# Mutating a minibinder against an Agaricales ACB domain-containing protein

The target is an ACB domain-containing protein from Agaricales.

Target sequence: MRPFSSREFYIPRQSSSAIMSEAKFNKAVEIIQSLPKDGPVKPSQEDQLFFYARYKQATIGDVNTTRPGMLDFTGKAKWDAWASVKGTSKEDAYKQYVERLIEILKAAGDEASKKHIEEIEAA

Starting binder: PEEEEEEEDIDYIIELIIQIREVIRRIRNDIRELKNPDPEDGPILRDLIIESIIFNLKILKELLEELKEAQ

The predicted pose of the binder on its target:
Amino acid sequence: MRPFSSREFYIPRQSSSAIMSEAKFNKAVEIIQSLPKDGPVKPSQEDQLFFYARYKQATIGDVNTTRPGMLDFTGKAKWDAWASVKGTSKEDAYKQYVERLIEILKAAGDEASKKHIEEIEAA
Amino acid sequence: PEEEEEEEDIDYIIELIIQIREVIRRIRNDIRELKNPDPEDGPILRDLIIESIIFNLKILKELLEELKEAQ
């Protein structure tokens, strides 16, 4: 008889990547906020809208406003980007944000960018 | 014929003024957003807004030159 041999309570696969994704996302936001204007990392307009959409999706969720009118060019661009990710989970939005930033940092390849990648990966 | 041509010139001038007012409204809205950024939008959009302003300032300049020549 083995009354206390059952030490292990195993819960099938836990997604610890959700917790890591949020921490990495927060670091990525911090890095983007700190990017020097005259540095080698210059996200395109398309990249900026990519980051905006995932930021809104991760922090608020699905688009919850009406599309702005024809006169609001910037507002329409923002709304369209956010609407395009409707249904994306918070976890996936975190991952997509982080992955795109790492991709941009790798392409720049300078020492500051390599350091930022390490910061994201350690978060 | 001359009255008809003059009316068409006035209609064109009015259309230019409408377009100029719309472009100015777009620029003003972008400037307001730079001054009062929505913290819920995250950090990156400043450059997008600045590029929009620069683009619309070029359009405004062209419209103002066209209005000057139409008068």
């Amino acid at each position: 008889m083995r009354p206390f041999s059952s030490r292990e309570f195993y819960i099938p696969r836990q997604s610890s990547s959700a917790i890591m994704s949020e921490a990495k996302f927060n670091k990525a936001v911090e890095i983007i906020q700190s990017l020097p204007k005259d540095g080698p990392v210059k996200p395109s307009q398309e990249d900026q809208l990519f980051f905006y959409a995932r930021y809104k999706q991760a922090t608020i969720g699905d688009v919850n406003t009406t599309r702005p009118g024809m006169l609001d060019f910037t507002g329409k661009a923002k709304w369209d980007a956010w609407a395009s990710v409707k249904g994306t989970s918070k976890e996936d939005a975190y991952k997509q944000y982080v992955e795109r930033l790492i991709e941009i940092l790798k392409a720049a390849g300078d020492e500051a960018s390599k350091k930022h990648i390490e910061e994201i990966e350690a978060a | 014929p001359e009255e008809e041509e003059e009316e068409e010139d006035i209609d064109y001038i009015i259309e230019l003024i409408i377009q100029i007012r719309e472009v100015i409204r777009r620029i003003r809205n972008d400037i307001r957003e730079l001054k009062n950024p929505d913290p819920e939008d995250g950090p990156i959009l400043r450059d997008l807004i600045i590029e929009s302003i620069i683009f619309n300032l070029k359009i405004l300049k062209e419209l103002l030159e066209e209005l000057k020549e139409a008068q």

Structures and outcomes are computed rather than measured, with each effect judged by comparing predicted interfaces.

## Glu22→Met, Ile44→Val, Leu45→Arg

Predicted binding is weaker for this mutant than for the starting design. Originally, binder Glu22 rests against target Leu71, while the binder's loop sets Ile44 against target Ile32, Gln48 and Phe51, and Leu45 against target Tyr52 and Lys78. The mutant cannot be placed reliably, but arginine beside that lysine may be repelled.

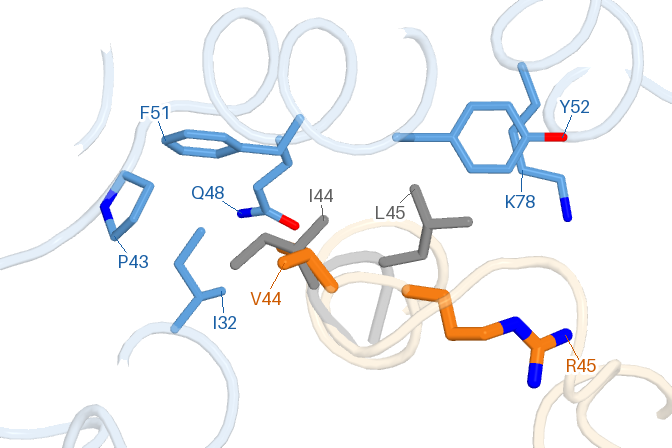
Leu45→Arg and Ile44→Val (old side chains gray, new orange) near target Ile32, Phe51, Tyr52 and Lys78 (blue). Only one of the repeated predictions is pictured each time, with dashes for its possible hydrogen bonds; the description keeps to bonds found in a majority of the models.

## Asp41→Leu, Leu45→Ser

Computed binding goes down with this pair. Binder Asp41, in the loop, forms salt bridges with target Lys56 and Lys78, which leucine cannot do, and serine offers target Tyr52 little surface. Either could matter, though the new arrangement is uncertain.

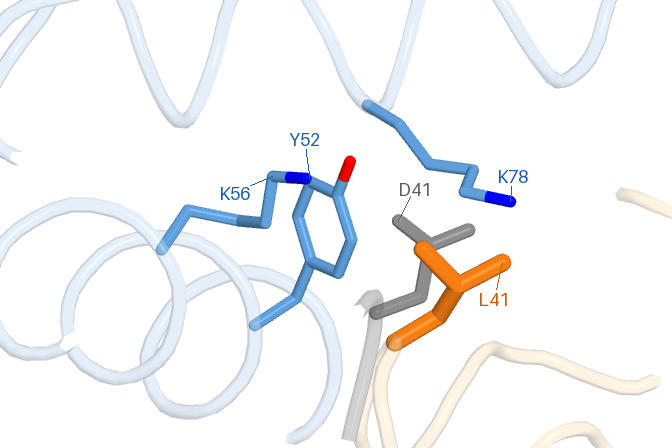
Asp41→Leu beside target Tyr52, Lys56 and Lys78.

## Arg25→Ala, Glu33→Arg

These first-helix mutations give a predicted loss. In the starting binder, Arg25 leans on target Leu71 and Glu33 pairs with target Lys78. No dependable pose emerges, so blaming the charge reversal is only an inference.

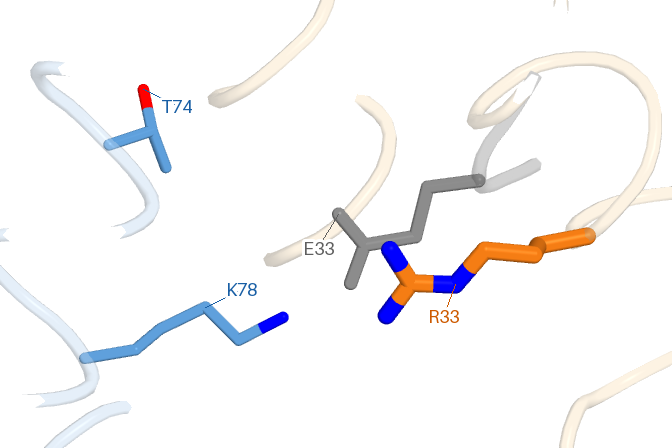
Glu33→Arg near target Thr74 and Lys78.

## Leu48→Arg

Predicted affinity is lower with this single mutation. Leu48, in the binder's second helix, sits against target Gln45 and Leu49. A long, charged side chain probably fits poorly there, although its placement is unresolved.

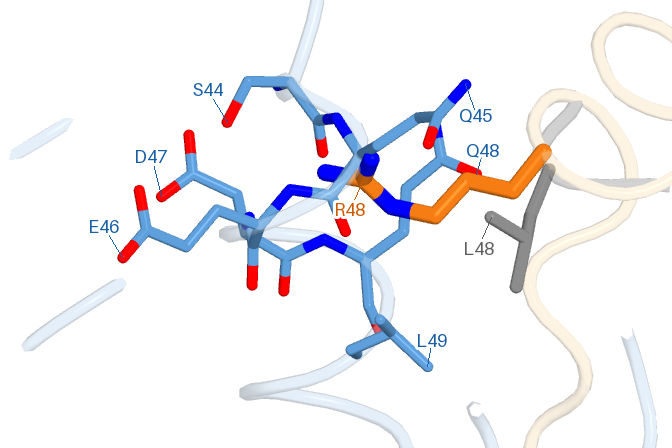
Leu48→Arg laid onto the earlier pose, near target Gln45, Gln48 and Leu49.

## Asp30→Lys, Gly42→Ala, Ile49→Met

The modelled interaction gets weaker. Binder Asp30 hydrogen-bonds to target Thr74 from the first helix, whereas binder Gly42 and Ile49 only graze the target. Without a trustworthy mutant structure, the contacts cannot identify a cause.

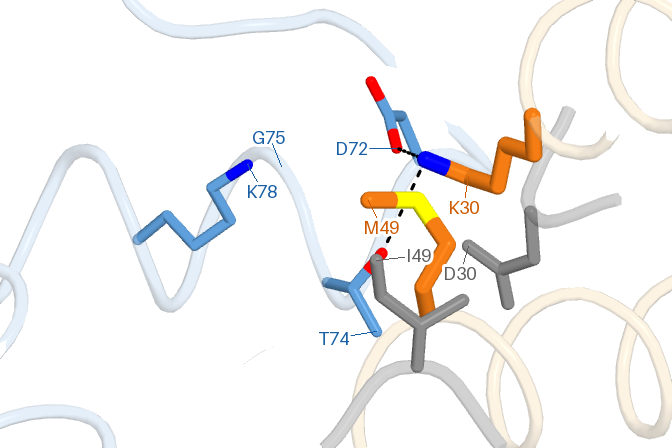
Asp30→Lys and Ile49→Met near target Asp72, Thr74 and Lys78.

## Asp41→His, Ile44→Val, Leu48→Ser

This mutant brings a large predicted loss, so the starting design remains the current lead. It removes the acid bridging target Lys56 and Lys78 and shrinks two hydrophobic side chains. Those costs plausibly add up, but how the mutant sits is unclear.

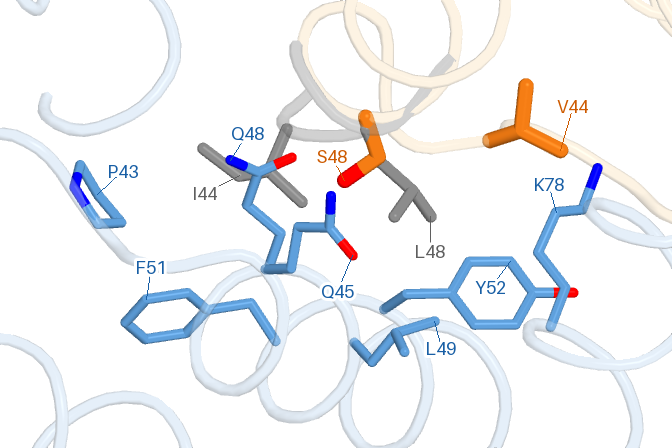
Leu48→Ser and Ile44→Val laid onto the earlier pose, near target Gln48, Leu49 and Phe51.

## Glu22→Asn, Phe55→Arg

Computed binding goes up sharply, and this mutant becomes the current lead. In the binder's second helix, Phe55 has no consistent partner, whereas Arg55 lies against target Phe73, possibly favored by a cation–aromatic interaction.

Binder Asn22 only brushes target Leu71, but binder Val23 now meets it. Binder Arg26 gains a salt bridge to target Asp72, while binder Asp30 loses its hydrogen bond. Neither mutation is tested alone, so the credit belongs to the pair.

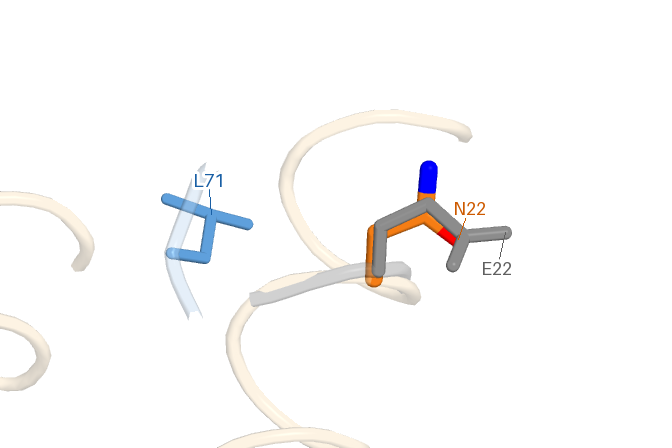
Glu22→Asn beside target Leu71, with the old binder laid onto the new pose.

## Arg46→Asn

Predicted binding is weaker than the current lead's. Binder Arg46, at the start of the second helix, puts a positive charge near target Lys37, and asparagine makes no lasting contact. Removing repulsion ought to help, so the contacts do not explain this result.

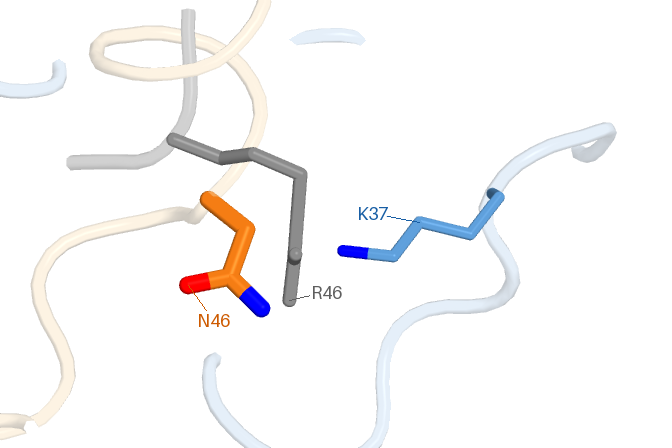
Arg46→Asn near target Lys37.

## Asp41→Gly, Asp47→Glu

Here predicted affinity is much lower. Binder Gly41 gives up both lysine salt bridges and the contact with target Tyr52, and binder Pro43 comes away from target Val29 and Ile32. Binder position 47 stays peripheral with either acid, making the glycine the likelier cause.

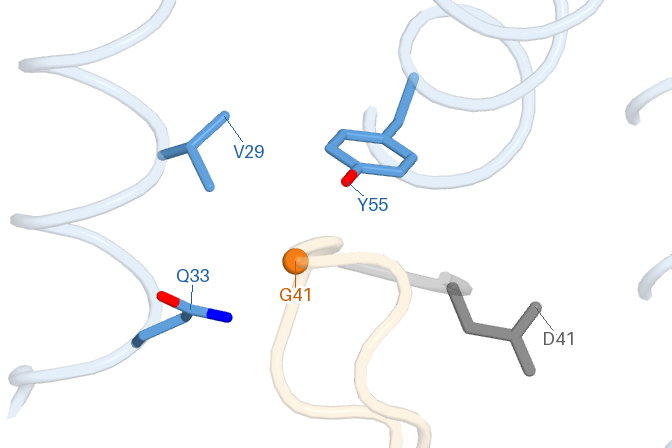
Asp41→Gly near target Val29, Gln33 and Tyr55, with the old binder laid onto the new pose.

## Leu48→Val

This mutation yields a large predicted gain and is carried forward. The binder's leucine touches target Gln45, Leu49, Thr74 and Ala77, of which valine keeps only Leu49. However, binder Arg46 and Asp47 gain backbone hydrogen bonds with target Gln48, and binder Asp30 recovers its bond to target Thr74. The smaller side chain may let the helix settle better, outweighing a lost backbone bond between binder Glu40 and target Lys56.

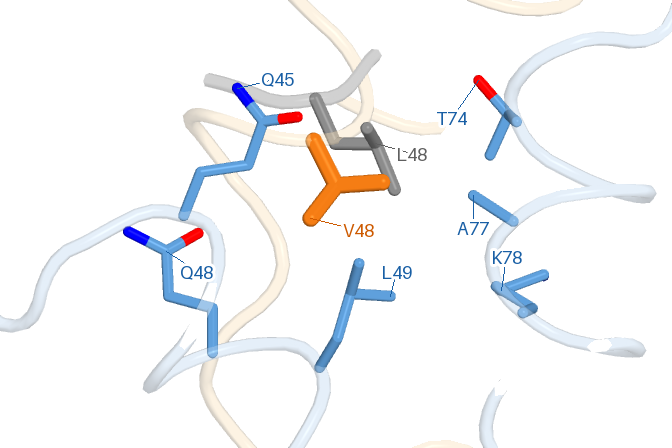
Leu48→Val among target Gln45, Gln48, Leu49, Thr74 and Ala77.

## Ile44→Trp, Leu45→Gln

The modelled interaction gets far weaker. Binder Trp44 keeps isoleucine's partners and adds target Leu35, Val41 and Leu101, while binder Gln45 stays on target Tyr52 and hydrogen-bonds to target Lys78. Those contacts hardly suggest a loss. Crowding by tryptophan or burial of a polar amide might account for it.

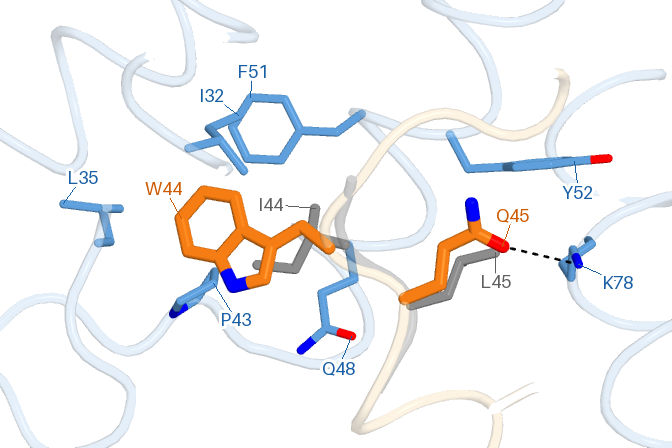
Ile44→Trp and Leu45→Gln among target Ile32, Leu35, Phe51, Tyr52 and Lys78.

## Arg46→Ser

Computed binding is essentially unchanged, and the current lead stays. Serine removes the like charge near target Lys37 and keeps the bond to target Gln48, which runs through the backbone and so need not depend on arginine.

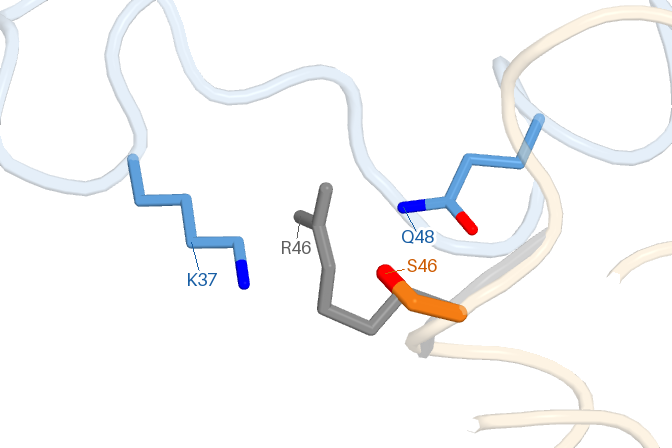
Arg46→Ser near target Lys37 and Gln48.

## Glu40→Gly, Ile59→Arg

Together these lower predicted affinity. In the binder's loop, Gly40 makes a backbone hydrogen bond to target Lys56, which glutamate only skims. In its second helix, Arg59 loses isoleucine's contact with target Phe73, the more plausible cost.

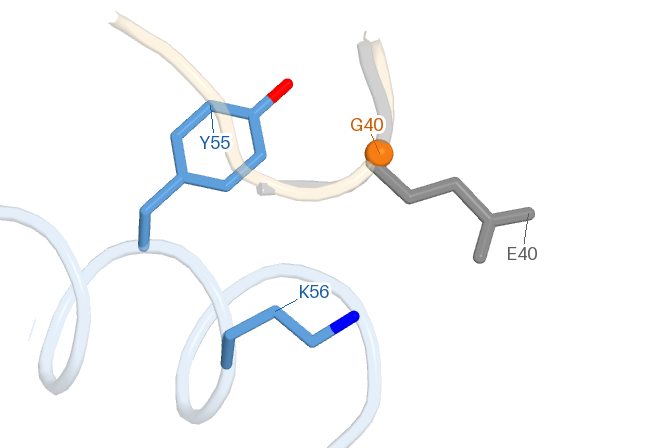
Glu40→Gly beside target Tyr55 and Lys56.

## Glu33→Asp, Ile44→Asn, Val48→Asn

Computed binding drops steeply. The binder's shorter Asp33 no longer reaches target Lys78, and its Asn44 leaves target Ile32, Pro43 and Phe51. Binder Asn48 adds hydrogen bonds, but those from binder Asp30, Arg46 and Asp47 disappear, so the new polar contacts seem a poor exchange.

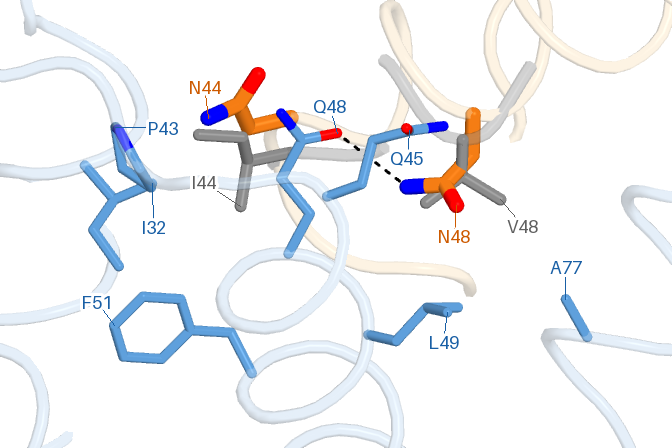
Val48→Asn and Ile44→Asn near target Ile32, Gln48, Leu49 and Phe51.

## Leu45→Met, Arg55→Ile

Predicted binding is much weaker for this mutant. Binder Met45 loses target Tyr52, binder Ile55 loses target Phe73, and the first helix gives up contacts with target Leu71. Both replacements are hydrophobic, suggesting that greasiness cannot substitute for shape and reach.

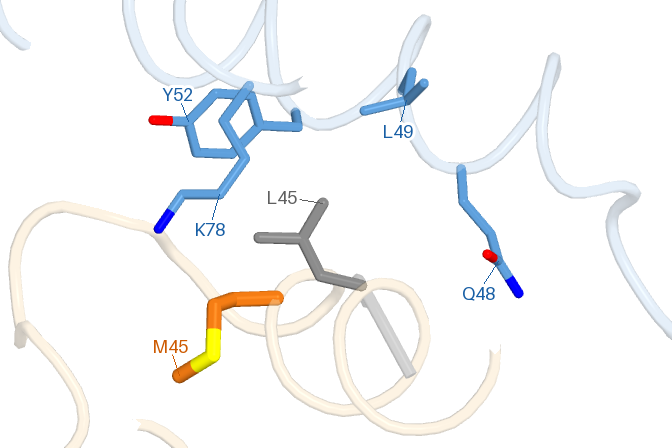
Leu45→Met near target Gln48, Leu49, Tyr52 and Lys78.

## Leu63→Ala

Predicted affinity stays about level, and the mutation is not kept. Neither side chain at this second-helix binder position steadily touches the target, which fits the neutral result.

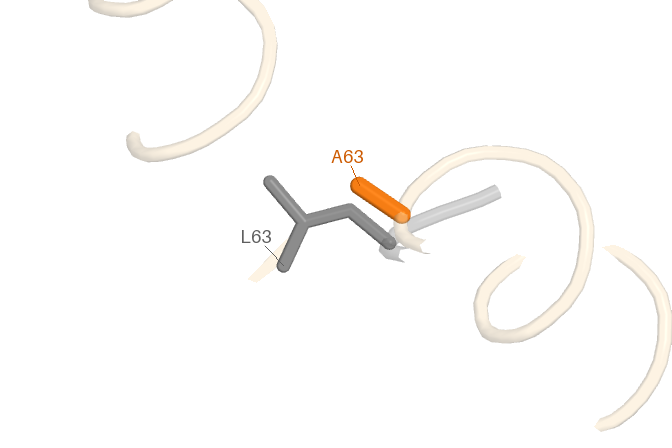
Leu63→Ala, with no target residue close enough to draw.

## Arg26→Ala, Ile44→Pro, Arg46→Glu

The modelled interaction gets stronger, making this mutant the current lead. Binder Glu46 turns the like-charge pairing with target Lys37 into a salt bridge. Binder Ala26 keeps target Leu71 but loses the bridge to target Asp72, and binder Pro44 gives up most of isoleucine's packing.

Nearby, binder Leu45 gains contact with target Gln48, and binder Asp47 and Val48 with target Gln45. The new charge pair and a stiffer loop may both help, but their effects are not separated.

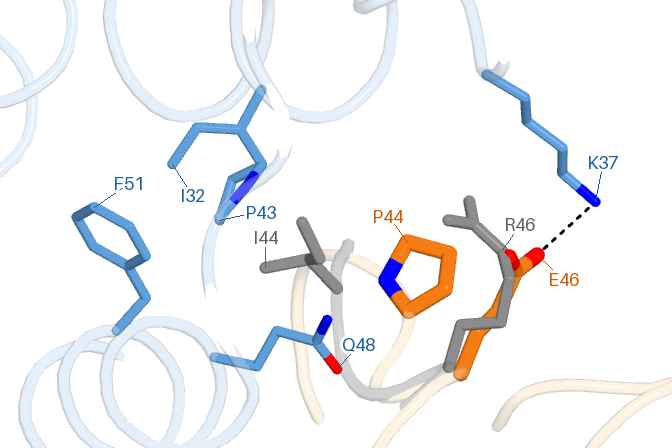
Ile44→Pro and Arg46→Glu near target Ile32, Lys37, Gln48 and Phe51.

## The resulting design and what the predictions favor

The best design carries Glu22→Asn, Arg26→Ala, Ile44→Pro, Arg46→Glu, Leu48→Val and Phe55→Arg. Its interface is confidently modelled, and its predicted binding is far stronger than the starting design's.

Final binder: PEEEEEEEDIDYIIELIIQIRNVIRAIRNDIRELKNPDPEDGPPLEDVIIESIIRNLKILKELLEELKEAQ

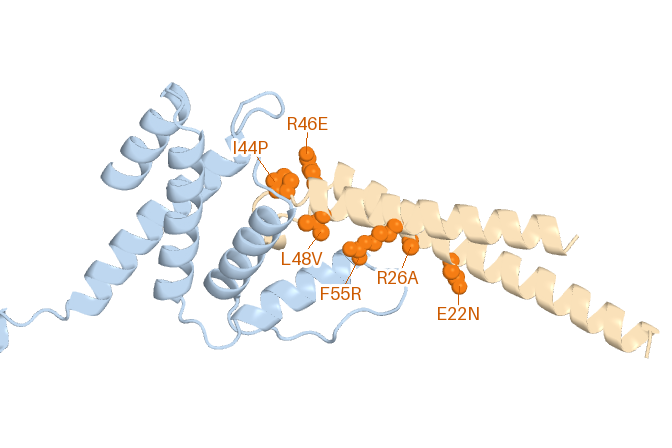
The whole final complex, with the target pale blue, the binder pale orange and side chains that differ from the start as orange spheres.

The predictions favor acids facing the target's lysines: binder Asp41 between Lys56 and Lys78, binder Glu33 reaching Lys78, and binder Glu46 beside Lys37. Simply neutralizing binder position 46 brings no predicted gain.

They also favor well-fitted nonpolar side chains, with binder Pro43 on target Val29 and Ile32, binder Leu45 on target Tyr52, and binder Val48 on target Leu49. That compact valine is the only gain traced to a single mutation. Elsewhere, binder Val23 and Ala26 cover target Leu71, binder Arg55 and Ile59 meet target Phe73, and binder Asp30 and Ser52 hydrogen-bond to target Thr74.

Judging mostly from combined mutations, the predictions disfavor removing the acid at binder position 41, shortening or reversing it at 33, replacing the leucine at 45, and putting polar or charged residues at 48. Nor do they reward bulk for its own sake, since the best design barely uses binder position 44 for packing.